A minibinder at the helix and strand surface of an endonuclease

The surface covered by the binder joined a helical stretch of the target to neighbouring strands and the C-terminal tail, with aromatic and aliphatic side chains flanked by charged ones. The target was an endonuclease from candidate-phyla bacteria, and the binder an 88-residue helical miniprotein. All structures and binding effects described here were computed, and none was measured in a laboratory.

Target sequence: MNDLKTKGQLGEQLAQERYLARGYQLKAKNFTIRGGEIDLVMQKADELVFVEVKVVDGIQDWTSYLSARKFQALERSIEAYCFREGWEESVRLDVVFIARGKVLEVYENVSNN

Starting binder: SDNLTPGQRRRWLNFKQWVVLRLLEKMGLVDINSPNLTENLIAALKKHADEFPPEVVEAFLKLLEAAKTDPEAAAQLDNIIEQAKRSQ

Modelled complex:
């Protein structure tokens, strides 16, 4: 029962720690709007980085990122956050894959352009 | 319904193709450092097509064939491969 929620919280913490170690500052966790959520918002200098964290256990988990609907929800959530905070500088969306308590992969700048 | 702009669609397709490439590599079906990666990837995608969404497989096969002659397709493919190499 609590294993799934705990894995998600541990995954977000591992991702957060990775960015903190690289000089980013935490701006928000679990920013939520109707129809979307951003797991982490990190900032370094003039760049705001939105981080989606995915805990993966097999091939089925990875293919869930093939949905255009998920991408649209992430983009809308980013726009809502920037509007609320009046952010007009650079933004970036990263996807962090977590497996077996480790950061497995980081796909930076998914929303390039 | 999908209201993505053409640019968003392109970025989303690149991400999906990257995921498929990484999965094939993790399954031991391709070596991203092989000089024959393109041909090996085409073969692996055809052999294992039923393990992935058919529309993504079709798009990736088209990209791989187009990259042989089209500089824009080659650049798109190179970007996907470069991202996968950074993960090693």
């Amino acid at each position: 029962m609590n294993d799934l929620k705990t894995k998600g919280q541990l995954g977000e913490q591992l991702a957060q720690e990775r960015y903190l170690a690289r000089g980013y500052q935490l701006k928000a966790k679990n920013f939520t709007i109707r129809g979307g959520e951003i797991d982490l918002v990190m900032q370094k200098a003039d760049e705001l980085v939105f981080v989606e964290v995915k805990v993966v256990d097999g091939i089925q988990d990875w293919t869930s990122y093939l949905s255009a609907r998920k991408f649209q929800a992430l983009e809308r959530s980013i726009e809502a956050y920037c509007f609320r905070e009046g952010w007009e500088e650079s933004v970036r969306l990263d996807v962090v894959f977590i497996a077996r308590g480790k950061v497995l992969e980081v796909y930076e700048n998914v929303s390039n352009n | 319904s999908d209201n993505l702009t053409p640019g968003q669609r392109r970025r989303w397709l690149n991400f999906k193709q990257w995921v498929v490439l990484r999965l094939l590599e993790k399954m031991g079906l391709v070596d991203i450092n092989s000089p024959n990666l393109t041909e090996n990837l085409i073969a692996a995608l055809k052999k294992h097509a039923d393990e992935f969404p058919p529309e993504v497989v079709e798009a990736f096969l088209k990209l791989l064939e187009a990259a042989k002659t089209d500089p824009e397709a080659a650049a798109q493919l190179d970007n996907i491969i470069e991202q996968a190499k950074r993960s090693q």

The binder's first helix supplied most of the starting interface, from Q8 and W12 against target F71 to K26 against target W62 and E105. Each round changed the current lead, meaning the best design so far, beginning with this sequence.

With D2F and F15A in round 1, the predicted association with the target deteriorated. Binder F15 had rested against target Y65, V95, F97, Y107 and V110, whereas loop residue D2 only grazed target A68 and Q72. The variant could not be placed reliably. Losing the ring from a hydrophobic patch was a plausible cause, although the two changes were not separated.

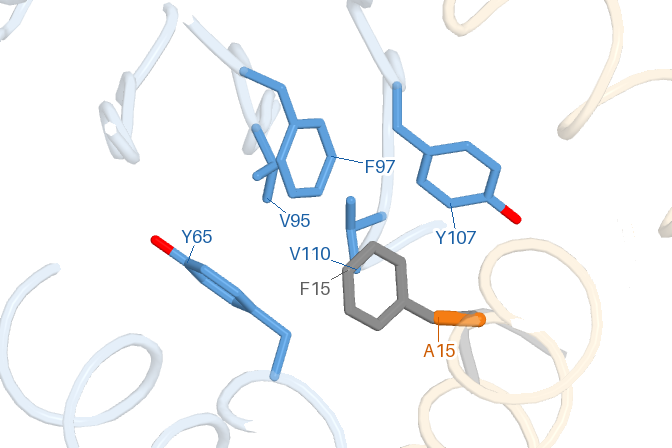
F15A laid onto the earlier pose, with the old side chain gray, the new one orange and target Y65, V95, F97, Y107 and V110 blue. Only one of the repeated predictions is pictured each time, with dashes for its possible hydrogen bonds; a bond that most other predictions lack is treated as absent in the text.

Round 2 put R11Q and Q83E on the binder, and predicted binding went down. Binder R11 had touched target S111 and N112 and hydrogen-bonded to the S111 backbone, while binder Q83, in helix 4, lay against target Y107. Both changes made the binder more negative, but without a dependable model of the complex neither could be singled out.

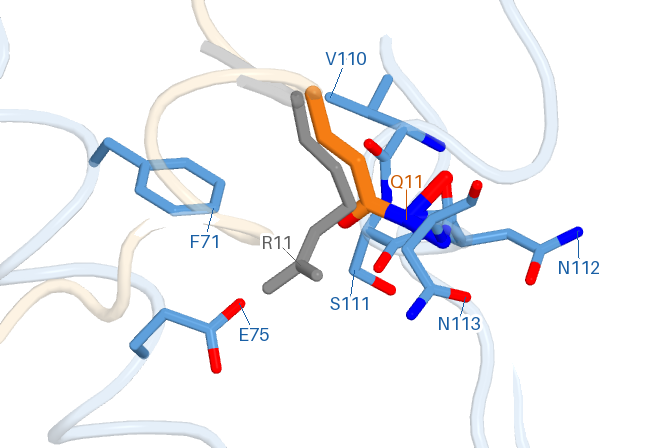
R11Q near target E75, S111 and N112.

The round 3 variant, R11W with W18Y, had a predicted affinity similar to the current lead's. Binder W11 met target N109 instead of S111 and N112. Farther along helix 1, Y18 kept contact with target Y107 and lost W62 and F97, but hydrogen-bonded to E105. Gains and losses may have cancelled, and neither change was kept.

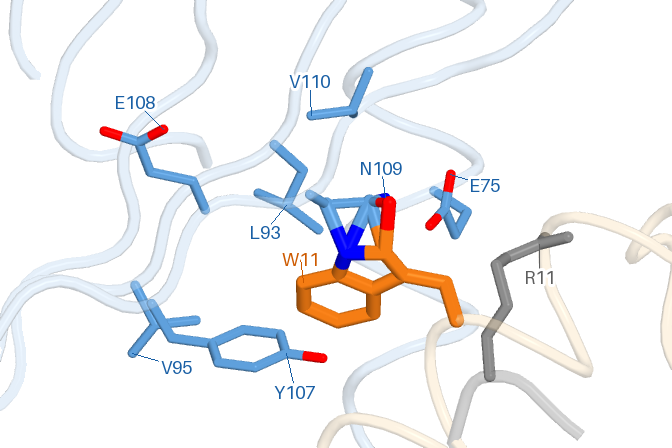
R11W near target Y107, N109 and V110.

Round 4 set F15K against the current lead, and the predicted advantage went to the lead by a wide margin. No trustworthy arrangement emerged for the variant. The patch around target V95, Y107 and V110 probably suited lysine poorly, since burying a charge without a partner is costly.

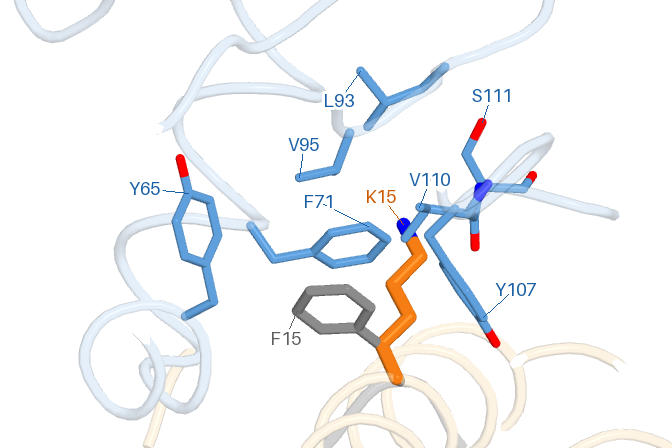
F15K laid onto the earlier pose, near target Y65, V95, Y107 and V110.

D2S, in round 5, was expected to make a looser binder. The binder's aspartate had only brushed target A68 and Q72, and the variant's placement was uncertain, so the contacts did not explain the loss.

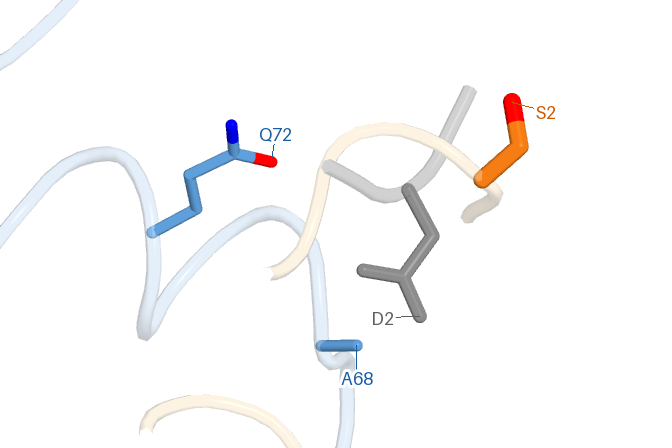
D2S beside target A68 and Q72.

With D2Q and Q8N in round 6, the modelled association weakened. Binder Q8 had leaned on target F71 and hydrogen-bonded to E75. Asparagine, one carbon shorter, might not have reached them, but the complex was too uncertain to tell, and position 2 could also have contributed.

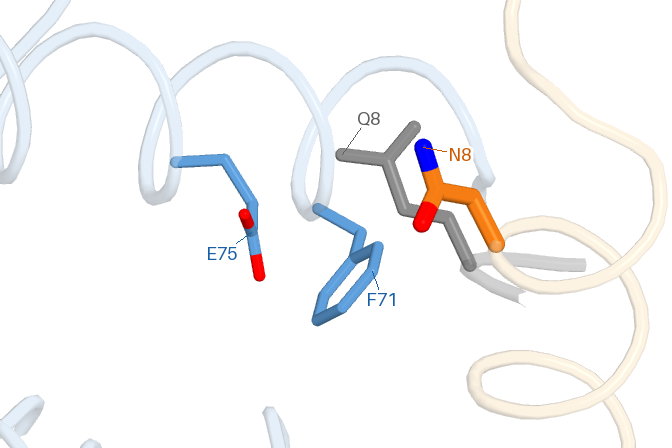
Q8N laid onto the earlier pose, beside target F71 and E75.

Round 7 introduced K26L and S87D, and predicted binding stayed flat. Binder L26 still touched target W62 but lost the salt bridge to E105. In the binder's terminal loop, D87 replaced a hydrogen bond to that glutamate with a nearby like charge. A new contact between binder V19 and target L66 may have compensated in part. The current lead remained.

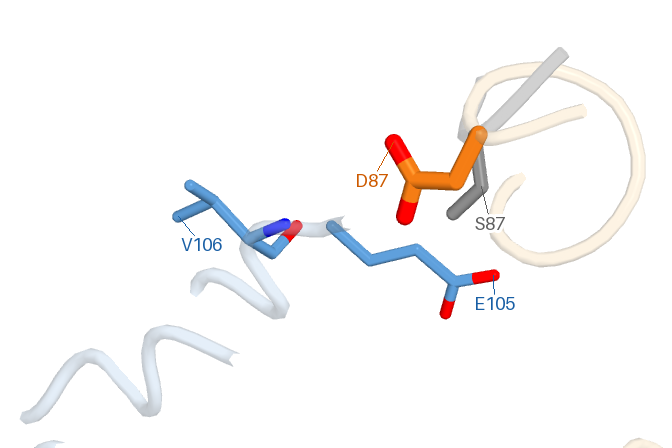
S87D beside target E105 and V106.

For the D2Y variant of round 8, computed affinity was about that of the current lead. The tyrosine reached target R76, and binder S87 gained a hydrogen bond to the backbone of target V106, while binder R11 lost its bond to target S111. This apparently even exchange was not carried forward.

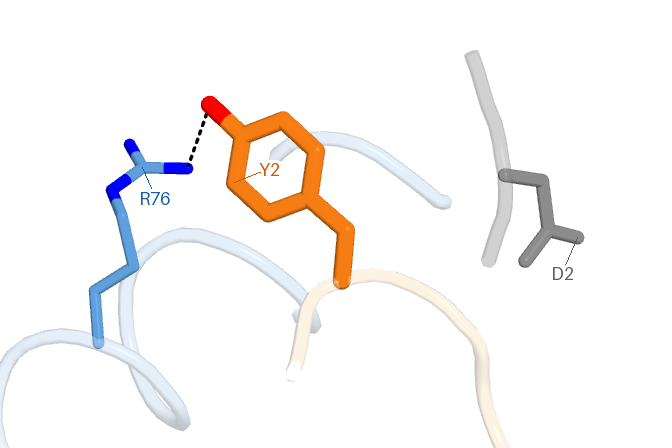
D2Y beside target R76, with the old binder laid onto the new pose.

Round 9 compared R11Y and S87H with the current lead, and the prediction was a tie. Binder Y11 met target N109, as tryptophan had. Binder H87 found no lasting partner in place of target E105, but binder R86 formed a salt bridge with target E108, perhaps offsetting the loss. The starting sequence still led.

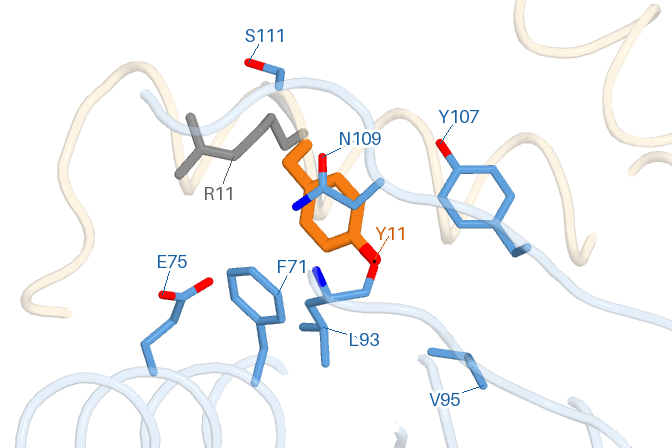
R11Y near target Y107, N109 and S111.

F15I, in round 10, was predicted to loosen binding. Isoleucine kept this binder position hydrophobic, yet the variant had no reliable fit. The patch around target V95, F97 and Y107 therefore seemed to prefer the size and flat face of phenylalanine to a shorter, branched chain.

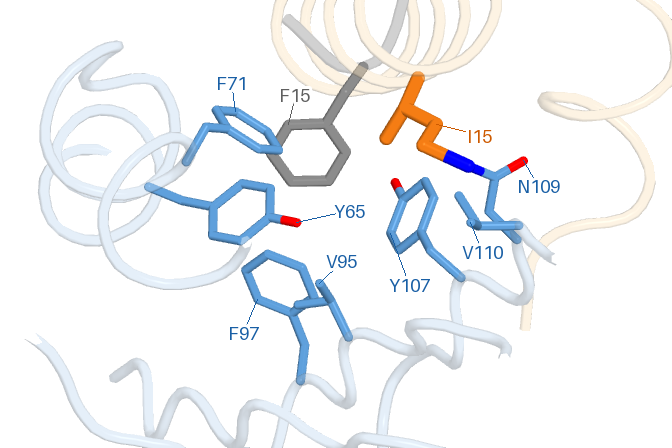
F15I among target Y65, V95, F97, Y107 and V110.

With Q8E and W12Y in round 11, the predicted association improved greatly. Binder position 8 left target F71 and its hydrogen bond with E75, instead forming a hydrogen bond with Q72 and a salt bridge with R76, which presumably outweighed the like charge of E75 nearby. Binder W12 had lain against target L66 and F71, whereas the smaller Y12 settled against S67, A68 and F71. The binder shifted, bringing its L4 to target A68, its F15 to target F71 and its K16 into a hydrogen bond with the backbone of target Y65. Neither change could be credited alone, and both entered the current lead.

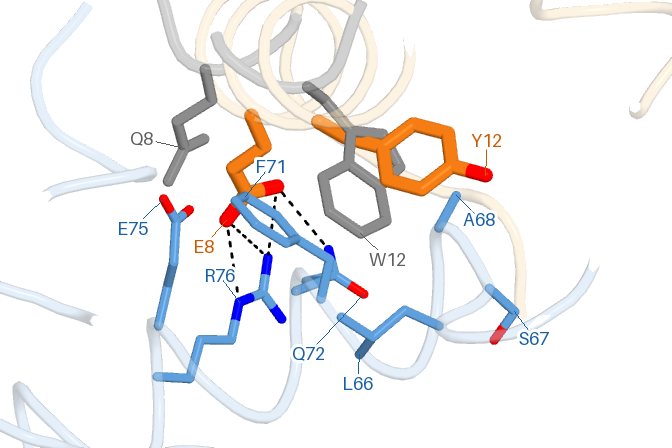
W12Y and Q8E with target L66, S67, A68, F71, Q72, E75 and R76.

Round 12 added E51K and S87A, and predicted binding fell sharply. The backbone of binder E51, in helix 2, had hydrogen-bonded to target T63, but K51 held no steady contact. Binder A87 touched target E105, where the serine had by now been unengaged. The binder shifted and its E8 lost target Q72, which may have contributed to the fall.

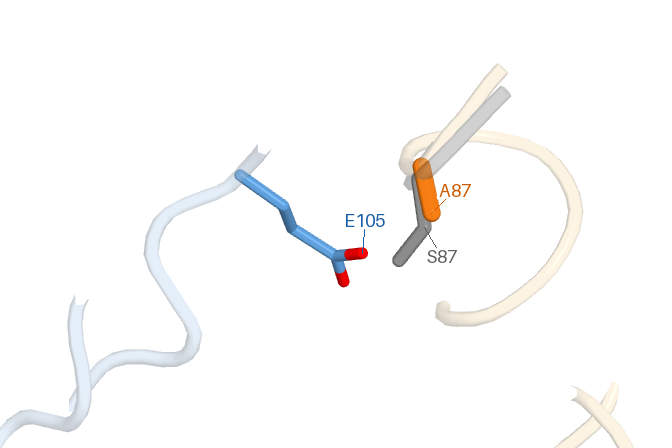
S87A beside target E105, with the old binder laid onto the new pose.

The round 13 variant, E51K alone, had lower predicted affinity than the current lead. The lysine scarcely reached target T63, the binder moved, and its E8 again lost target Q72, although its Y12 gained a hydrogen bond to target E75. The milder loss suggested that S87A had added to the harm in round 12, for reasons the contacts left unclear.

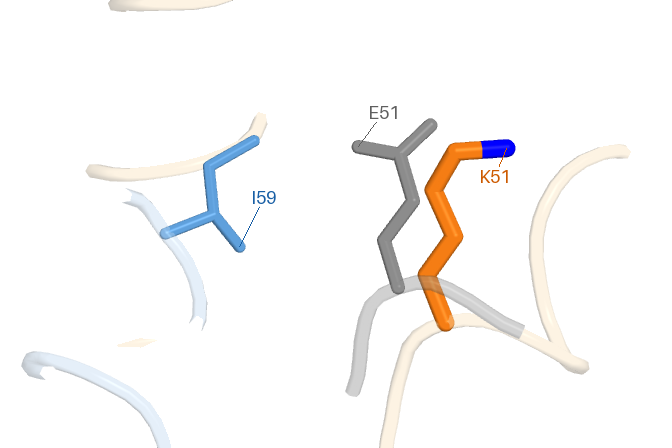
E51K near target I59.

Round 14 weighed K26R and Q83R against the current lead, and the predicted advantage went to the variant. Binder R26 kept the contact with target W62 and the salt bridge to E105, and added a hydrogen bond to the L104 backbone. Binder position 83 traded a hydrogen bond with target N113 for bonds to the backbone of N109 and N112. Arginine's reach and broad hydrogen-donating tip probably suited these exposed carbonyls. Both changes were kept, their separate shares unknown.

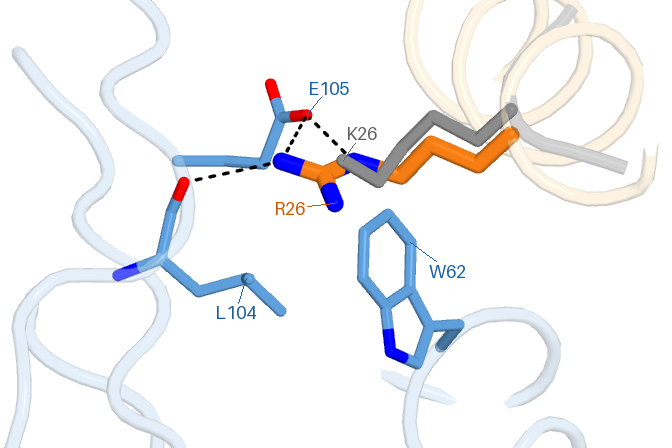
K26R with target W62, L104 and E105.

Y12L and P53Y, in round 15, were expected to make a much looser binder. Binder L12 still met target A68 and F71 but lacked the tyrosine's hydrogen bond to the L66 backbone. Binder loop position 53 moved from target T63 to S64, and binder E8 lost both target Q72 and R76. The tyrosine may have held this polar network in place, though removing the rigid proline could also have mattered.

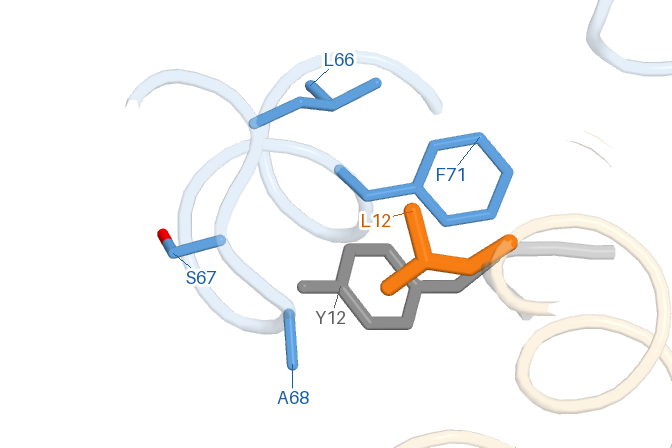
Y12L with target L66, S67, A68 and F71.

With L23A in round 16, the modelled association improved. In the binder's first helix, L23 had touched target I59 and W62. Alanine kept only W62, while binder V19 gained target T63. The smaller side chain may have let the helix sit closer, and the change was kept.

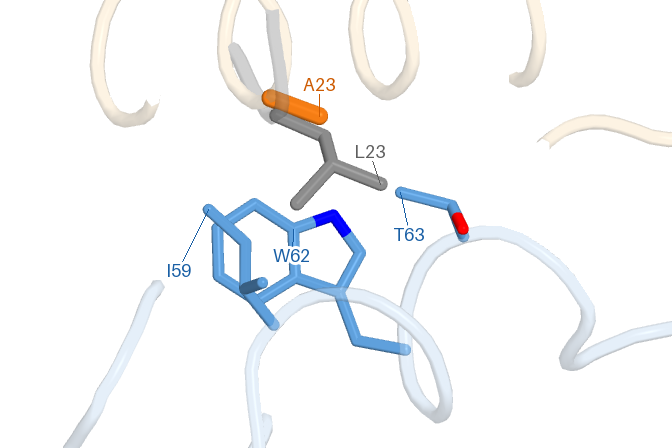
L23A with target I59, W62 and T63.

The best design overall carried Q8E, W12Y, L23A, K26R and Q83R. It was predicted to bind far better than the starting sequence, with a confidently modelled interface.

Final binder: SDNLTPGERRRYLNFKQWVVLRALERMGLVDINSPNLTENLIAALKKHADEFPPEVVEAFLKLLEAAKTDPEAAAQLDNIIERAKRSQ

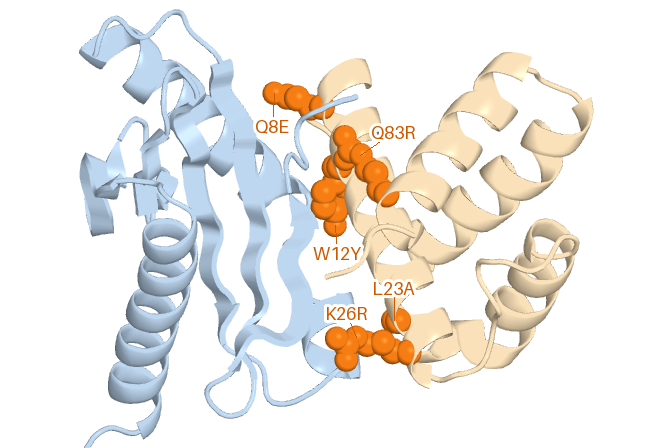
The final complex, with the target pale blue, the binder pale orange and side chains that differ from the start as orange spheres.

The predictions favored an interface carried by the binder's first helix. They preferred phenylalanine at position 15, against target V95, Y107 and V110, and a small side chain at 23, beside target W62. Both preferences rested on single changes. As pairs, they favored glutamate at 8, facing target Q72 and R76, with tyrosine at 12, lying on target F71 and bonding to the nearby backbone, and arginines at 26 and 83, reaching target L104 and E105 and the target's tail respectively. They disfavored lysine or isoleucine at binder position 15, serine at 2 and lysine at 51, and weighed heavily against replacing binder Y12 and P53 together with leucine and tyrosine.